# A nanobody against signal recognition particle 4.5S RNA protein

The target is a bacterial protein annotated as RNA signal recognition particle 4.5S RNA.

Target sequence: MAKYVDGFVIKVKKKNMPAYKKMAKLGKKIWLEYGALDYYECAADEFVPWGQGFPKMCNLKKDETILFSFIVYKSKAHRNKVNEKVHADPRMNLDNYDMPFDPKGFALAGFNVLMSK

Starting nanobody, numbered sequentially along the chain: QVQLVESGGGLVQAGGSLRLSCAASGRTFSIKYTGWFRQAPGKEREFVAAITSSRGKTYYADSVKGRFTISRDNAKNTVYLQMNSLKPEDTAVYYCAASVKPTFLAFLEEYYDYWGQGTQVTVSS

Predicted structure:
């Protein structure tokens, strides 16, 4: 079975990065507990000027940065089972966090892994 | 298992105010949070605001922050959206929605299990 990835591109105000990291730390714990193979939270460091580029594609503001985050699963079926458990876990309750990003700056998609090690 | 009925929509001049109500009935104890979404003609439905059932924590889309307030009355099983300083851009059908899942992704409509039929808000210039 081909591995599967949930991919996230998220605009976060630079001042909200500490709140984002706190939320992401708990998310990482919970997803891994329910069996995700890997969990990555990657903050933008360097943008290249070639092509349309992430800043233009995301309509990035000067006080914002981009998170490129992804969760790796054994398969799409495995991703569905993990996500069902994650989103039923009481620790995912919004009372436990401030939401550090605007909904319009959030993109999520599922990806089939075409090749990997 | 949960029914949601919106009320309070109508026609209002720009700069005016409206309060929407979302009355819940049925298995209301299972609701983790209630949200408001809106859909303008020819546009996708978008998140407006949400409130948690337990502690009443609130979340807002940037486009409404400072103008809209979501609140709740647990005794009446009702959630309100107070809309102030209304703009023509706020014209839309407003939908109440409820989730029985404790996810932090309350702005994603796919995490809402129950939906009202909507109430029209029209803001004239």
């Amino acid at each position: 079975m081909a591995k599967y990835v949930d991919g996230f591109v998220i605009k976060v105000k630079k001042k909200n990065m500490p709140a984002y990291k706190k939320m992401a730390k708990l998310g990482k714990k919970i997803w891994l507990e329910y069996g995700a193979l890997d969990y990555y939270e990657c903050a933008a460091d360097e943008f290249v000027p070639w092509g349309q580029g992430f800043p233009k594609m995301c309509n990035l503001k000067k006080d914002e940065t981009i998170l490129f985050s992804f969760i790796v699963y054994k398969s799409k079926a495995h991703r569905n089972k993990v996500n069902e458990k994650v989103h039923a876990d009481p620790r995912m309750n919004l009372d436990n966090y401030d939401m550090p990003f605007d909904p319009k700056g959030f993109a999520l998609a599922g990806f089939n892994v075409l090749m990997s090690k | 298992q949960v029914q949601l009925v919106e009320s309070g929509g109508g026609l209002v001049q720009a700069g005016g105010s409206l309060r929407l109500s979302c009355a819940a009935s049925g298995r209301t104890f299972s609701i983790k949070y209630t949200g408001w979404f809106r859909q303008a003609p020819g546009k996708e439905r978008e998140f407006v605001a949400a409130i948690t059932s337990s502690r009443g924590k609130t979340y807002y889309a940037d486009s409404v922050k400072g103008r809209f307030t979501i609140s709740r009355d647990n005794a009446k099983n009702t959630v309100y959206l107070q809309m102030n300083s209304l703009k023509p851009e706020d014209t839309a059908v407003y939908y109440c929605a409820a989730s029985v899942k404790p996810t932090f992704l309350a702005f994603l409509e796919e995490y809402y299990d129950y939906w009202g039929q909507g109430t029209q808000v029209t803001v004239s210039s």

All structures and outcomes here are computed predictions, with nothing measured in the lab.

## The CDR loops around the target's Leu94

With Ser53 to Ala in CDR2 and Ala106 to Gly in CDR3, mutant 1 is predicted to grip the target worse than the starting binder. Position 53 has no lasting contact in either form. Ala106 rests against the target's Leu94, and glycine gives that up, so lost packing or a looser loop may be the cost. The start remains the running best.

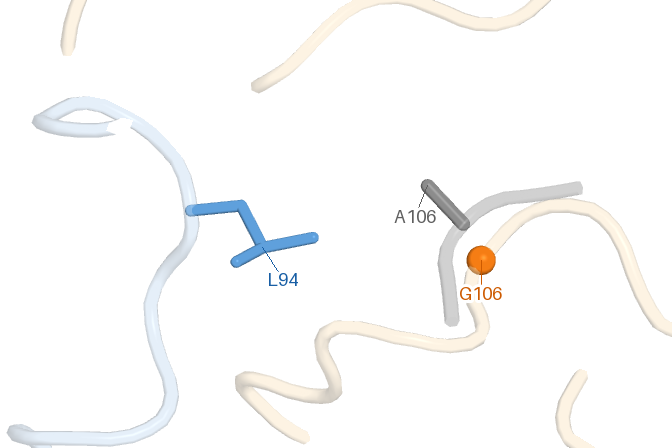
Ala106 to Gly beside the target's Leu94, with the old side chain gray, the new one orange and target residues blue. These views use one predicted model apiece and draw its polar contacts as dashes; a bond that most other predictions lack is treated as absent in the text.

Once Tyr33 to Leu (CDR1), Gly56 to Thr (CDR2) and Thr103 to Val (CDR3) are in the sequence, predicted affinity is far lower. Mutant 2 cannot be placed reliably on the target and is dropped. In the running best, Tyr33 lies against the target's Leu94, Gly56 grazes its Asp95, and Thr103 hydrogen-bonds to its His87. Valine lacks threonine's hydroxyl, but any of the three replacements could be responsible.

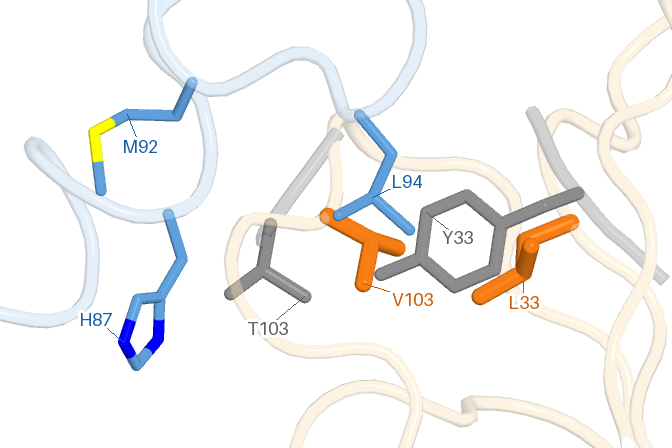
Thr103 to Val and Tyr33 to Leu, with the target's His87, Met92 and Leu94.

## CDR3 and the target's aromatic residues

Mutant 3, Arg55 to Lys in CDR2 with Phe107 to Leu in CDR3, is a predicted loss for binding. Lys55 keeps arginine's contacts with the target's Asp95. Phe107 spans the target's Met99, Phe101, Pro103 and Phe106, whereas leucine reaches only Met99 and Pro103. Losing both aromatic partners is the likelier cause, and neither replacement is kept.

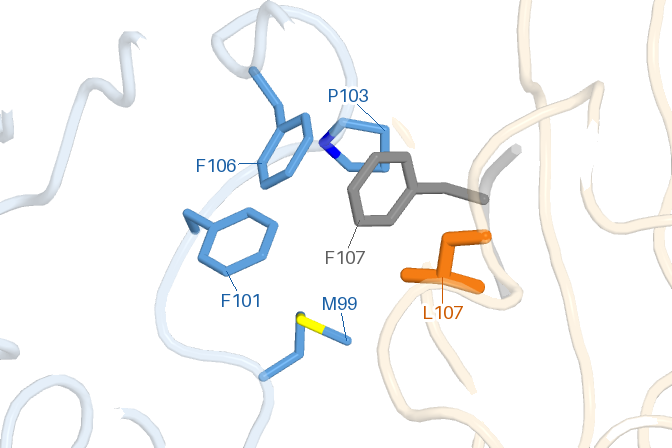
Phe107 to Leu, with the target's Met99, Phe101, Pro103 and Phe106.

Mutant 4 modifies the binder through Arg55 to Lys and Leu105 to Phe, and its predicted affinity rises. Lys55 here adds a hydrogen bond to the target's Asn96. In CDR3, Leu105 touches only the target's Phe106, while phenylalanine also reaches Trp31 and His87. A broad ring plausibly suits these aromatic neighbors, though lysine may contribute too. Both replacements enter the running best.

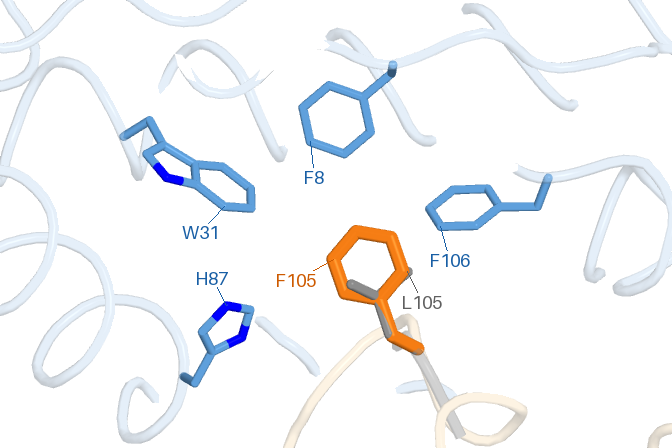
Leu105 to Phe, with the target's Phe8, Trp31, His87 and Phe106.

Mutant 5, the variant with Thr58 to Ala and Phe105 to Tyr, is expected to engage the target about as strongly as the running best. CDR2 position 58 makes no stable contact either way. Tyrosine meets the same target residues as phenylalanine, Trp31, His87 and Phe106, so its hydroxyl seems tolerated without finding a partner. The running best is unchanged.

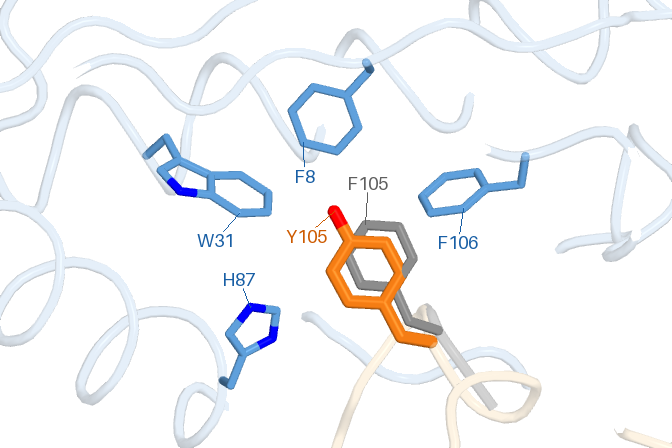
Phe105 to Tyr, with the target's Phe8, Trp31, His87 and Phe106.

Where Phe104 to Trp and Phe105 to Val are made, in mutant 6, predicted affinity slips. Trp104 keeps the target's Met23, Met92 and Tyr97 but trades Leu26 and Leu94 for Gly27 and Trp31. Val105 leaves the aromatic cluster and only brushes the target's Leu94, Met99 and Phe101. The salt bridge from the binder's Glu46 to the target's Lys104 also goes, as does the hydrogen bond from the binder's Thr103 to the target's His87. The pair is set aside, with neither singled out as the cause.

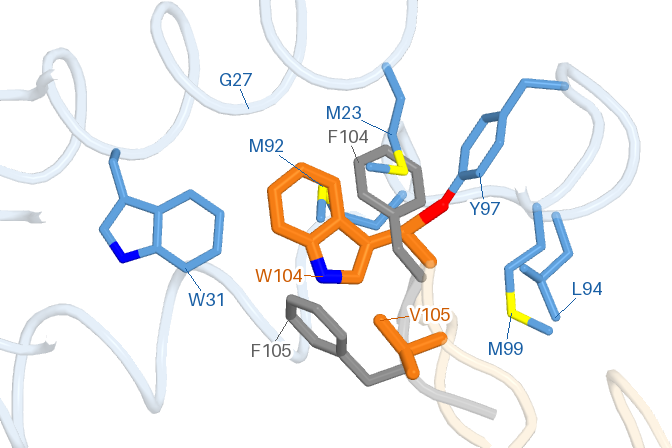
Phe104 to Trp and Phe105 to Val, with the target's Met23, Gly27, Trp31, Met92, Leu94, Tyr97 and Met99.

## Along the target's His87 to Met99 stretch

With Tyr59 to Arg, Pro102 to Ile and Thr103 to Ile, mutant 7 is predicted to grip far worse. It has no dependable bound structure and is dropped. In the running best, CDR2's Tyr59 hydrogen-bonds to the target backbone at Leu94 and Tyr97, while CDR3's Pro102 and Thr103 sit against the target's His87. The replacements add a charge near hydrophobic residues, free a constrained backbone and remove a hydroxyl, any of which might matter.

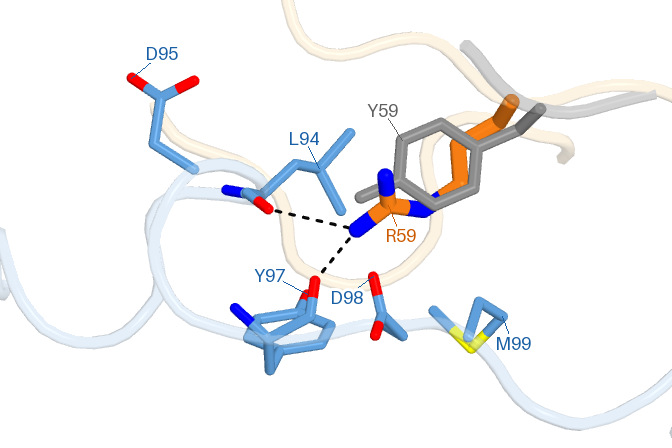
Tyr59 to Arg, with the target's Leu94, Asp95, Tyr97, Asp98 and Met99.

Once Pro102 to Ser and Phe105 to Thr are in place, in mutant 8, expected affinity is essentially unchanged. Proline leans on the target's His87, Ala88 and Met92; serine loses Ala88 but hydrogen-bonds to His87 and the backbone of Asp89. Thr105 swaps the aromatic cluster for the target's Phe101 alone. The new polar bonds may offset the lost packing, so a ring at 105 does not appear indispensable. The running best stays.

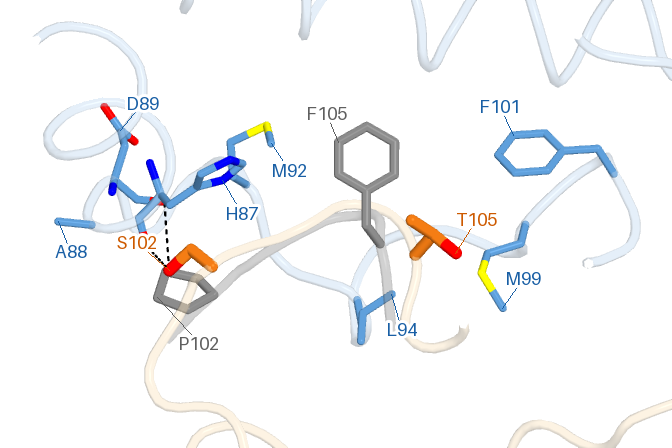
Pro102 to Ser and Phe105 to Thr, with the target's His87, Ala88, Asp89, Met92, Leu94, Met99 and Phe101.

## The target's helical pocket near Met23 and Met92

Mutant 9, combining Lys32 to Ile, Phe104 to Trp and Glu110 to Gly, is a predicted gain for binding. Trp104 retains the target's Met23, Leu26, Met92 and Leu94, exchanges Tyr97 for Gly27, and hydrogen-bonds to the Met92 backbone, which a phenylalanine side chain cannot do. In CDR1, Ile32 skims the target's Asn93, and CDR3 position 110 stays out of contact. Tryptophan is a plausible contributor, although mutant 6 shows that it does not guarantee a gain. All three replacements join the running best.

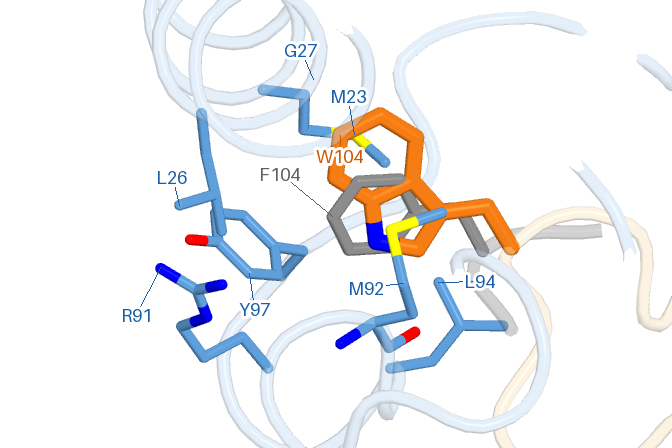
Phe104 to Trp, with the target's Met23, Leu26, Gly27, Arg91, Met92, Leu94 and Tyr97.

Mutant 10 alters the binder through Lys57 to Ile and Trp104 to Ile, and its predicted affinity falls sharply. No trustworthy complex emerges, and the pair is discarded. Isoleucine cannot reproduce the salt bridge from CDR2's Lys57 to the target's Asp98, nor the bulk and side-chain hydrogen bond of Trp104. Either loss could explain the result.

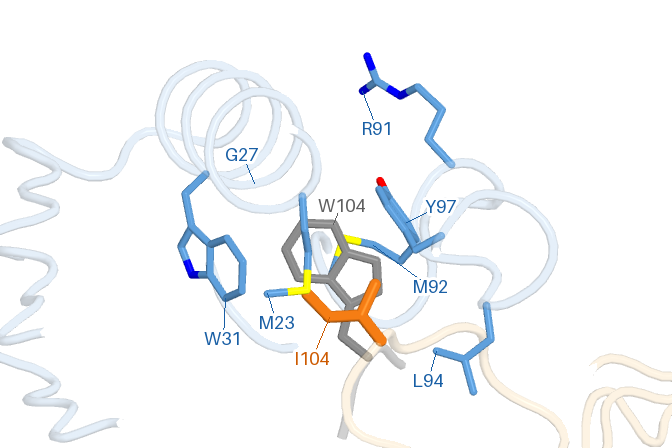
Trp104 to Ile, with the target's Met23, Gly27, Trp31, Arg91, Met92, Leu94 and Tyr97.

## CDR2 and the target's Leu94 to Met99 loop

Mutant 11, the variant with Tyr59 to Gln and Ser99 to Leu, is predicted to engage the target more strongly than the running best. Tyrosine hydrogen-bonds to the target backbone at Leu94 and Tyr97; glutamine does so at Tyr97 and Met99 while still touching Leu94. An amide can both donate and accept, which may suit this exposed backbone. The binder's Trp104 also gains a main-chain hydrogen bond with the target's Met92. CDR3 position 99 makes no lasting contact, though an indirect effect is possible. Both replacements are carried forward.

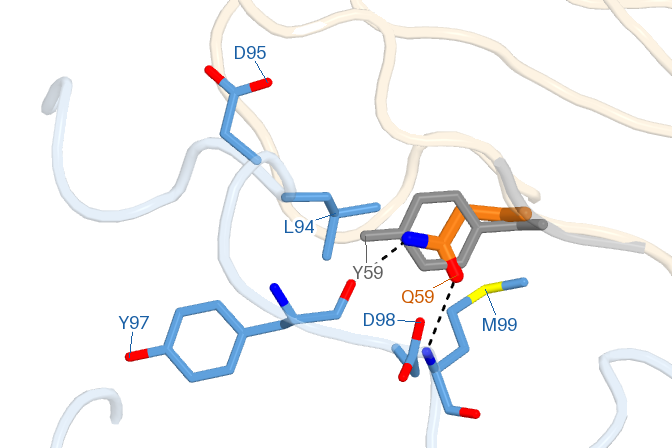
Tyr59 to Gln, with the target's Leu94, Asp95, Tyr97, Asp98 and Met99.

Where Gln59 to Tyr and Gly110 to Glu are made, in mutant 12, computed affinity slips. Tyrosine resumes its earlier bonds, giving up the one to the target's Met99, and the binder's Trp104 loses its main-chain bond with the target's Met92. This supports glutamine at 59, but Glu110, though out of contact, could affect the shape of CDR3. The running best stands.

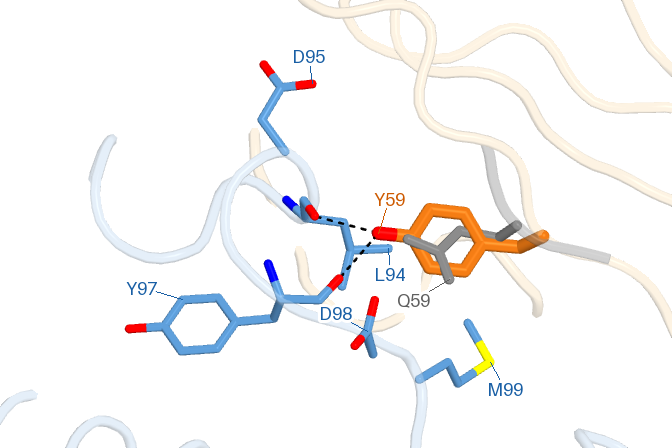
Gln59 to Tyr, with the target's Leu94, Asp95, Tyr97, Asp98 and Met99.

With Lys55 to Arg and Trp104 to Phe, mutant 13 is predicted to grip far worse. Arg55 still touches the target's Asp95 but loses the hydrogen bonds to it and to Asn96. Phe104 stays in the pocket without the target's Leu94 or either bond to Met92. The binder's Gln59 also loses both bonds to the target backbone, suggesting that these contacts depend on one another. Neither reversal is kept.

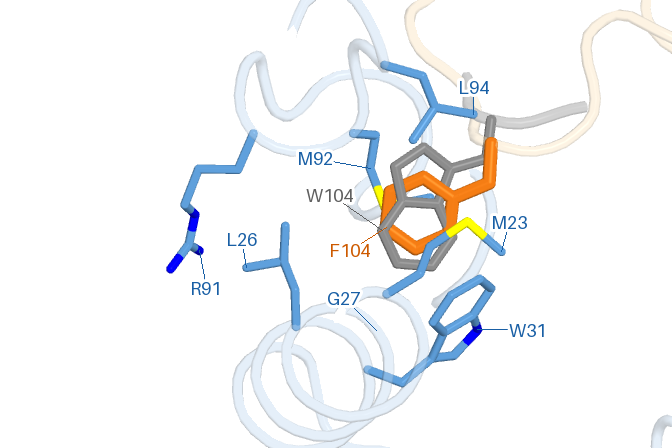
Trp104 to Phe, with the target's Met23, Leu26, Gly27, Trp31, Arg91, Met92 and Leu94.

## CDR3 around the target's His87 and Phe106

Once Phe105 to Arg and Phe107 to Tyr are introduced, in mutant 14, predicted affinity is much lower. Its binding position is uncertain, and it is dropped. In the running best, Phe105 now contacts the target's Phe8, His87 and Phe106, and Phe107 covers the neighboring hydrophobic patch. Burying a charge or a hydroxyl there could be costly.

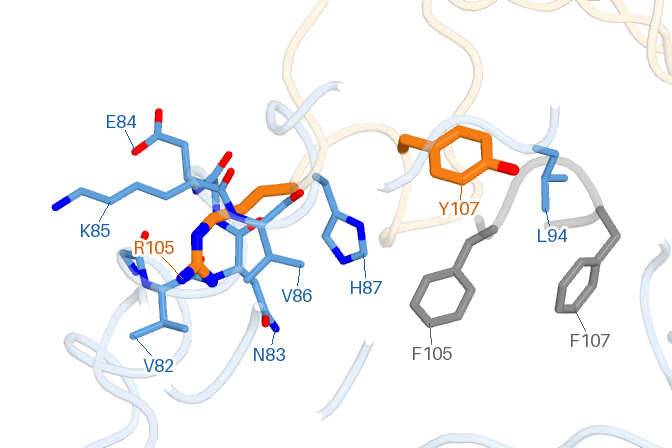
Phe105 to Arg and Phe107 to Tyr, laid onto the earlier design's pose, with the target's Lys81 through His87 and Leu94.

Mutant 15, Pro102 to Asp with Phe105 to Ile, is a large predicted loss for binding. It yields no credible complex and is not kept. The binder's Pro102 nestles against the target's His87, Ala88, Asp89, Pro90 and Asn93. Aspartate there might be repelled by Asp89, while isoleucine removes the ring at 105.

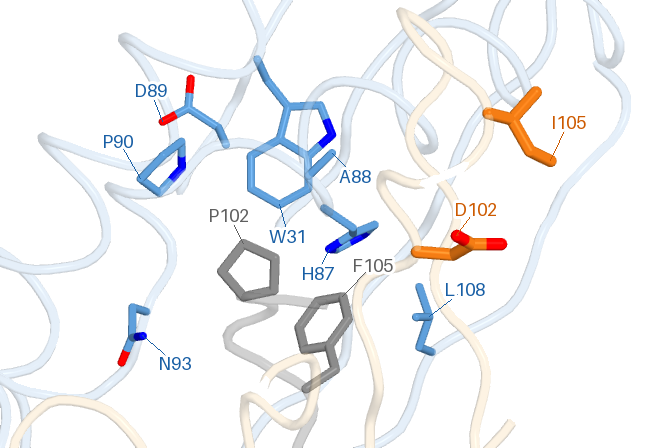
Pro102 to Asp and Phe105 to Ile, laid onto the earlier design's pose, with the target's Trp31, His87, Ala88, Asp89, Pro90, Asn93 and Leu108.

Mutant 16 changes the binder through Pro102 to Leu and Phe105 to Trp, and its predicted affinity falls steeply. Both residues are larger than those they replace and could crowd the target's His87, but with no reliable structure the contacts cannot settle this. The pair is discarded.

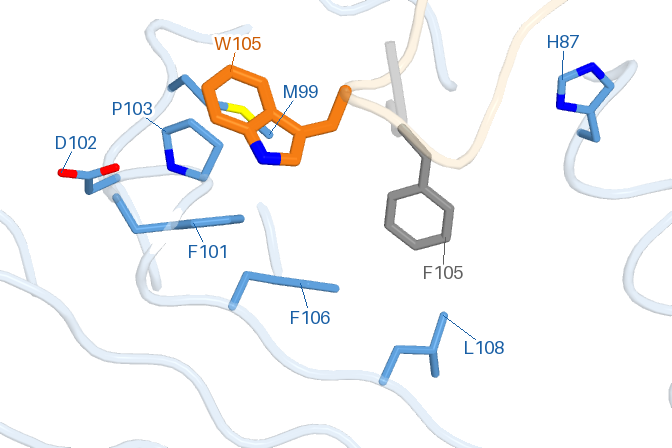
Phe105 to Trp, with the target's His87, Met99, Phe101, Asp102, Pro103, Phe106 and Leu108.

## The resulting interface

The best design overall is mutant 11, with a confidently modelled interface and far stronger predicted binding than the start. It carries Lys32 to Ile, Arg55 to Lys, Tyr59 to Gln, Ser99 to Leu, Phe104 to Trp, Leu105 to Phe and Glu110 to Gly.

Its sequence: QVQLVESGGGLVQAGGSLRLSCAASGRTFSIIYTGWFRQAPGKEREFVAAITSSKGKTQYADSVKGRFTISRDNAKNTVYLQMNSLKPEDTAVYYCAALVKPTWFAFLEGYYDYWGQGTQVTVSS

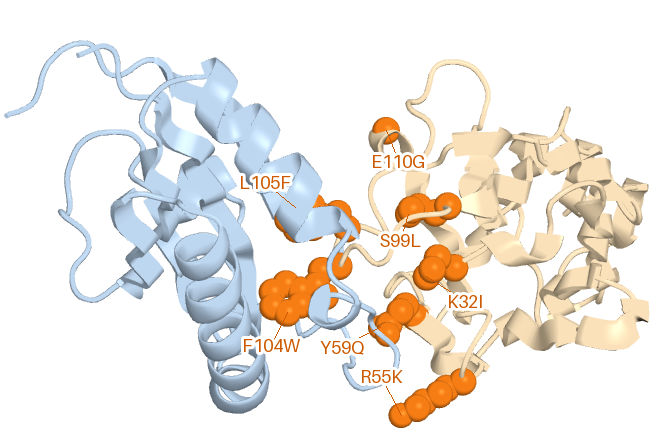
The whole final complex, with the target pale blue, the binder pale orange and side chains that differ from the start as orange spheres.

The predictions favor an aromatic CDR3: Trp104 in the target's Met23, Leu26 and Met92 pocket, Phe or Tyr at 105 beside its His87 and Phe106, and Phe107 across its Met99 to Phe106 patch. Binder position 102 seems to want a compact residue, either proline or, alongside Thr105, serine. Thr103 supplies a hydrogen bond to the target's His87.

In CDR2 they favor polar partners for the target's loop: Lys55 for Asp95 and Asn96, Lys57 for Asp98, and Gln59 for the backbone. The binder's Tyr33 and Ala106, both in contact with the target's Leu94 at the start, are best left alone.

The binder replacements to avoid are aliphatic residues at 57, 103, 104 or 107, bulky or acidic ones at 102, and arginine at 59 or 105. Each was tried only alongside other replacements, so these cautions are inferences from combinations.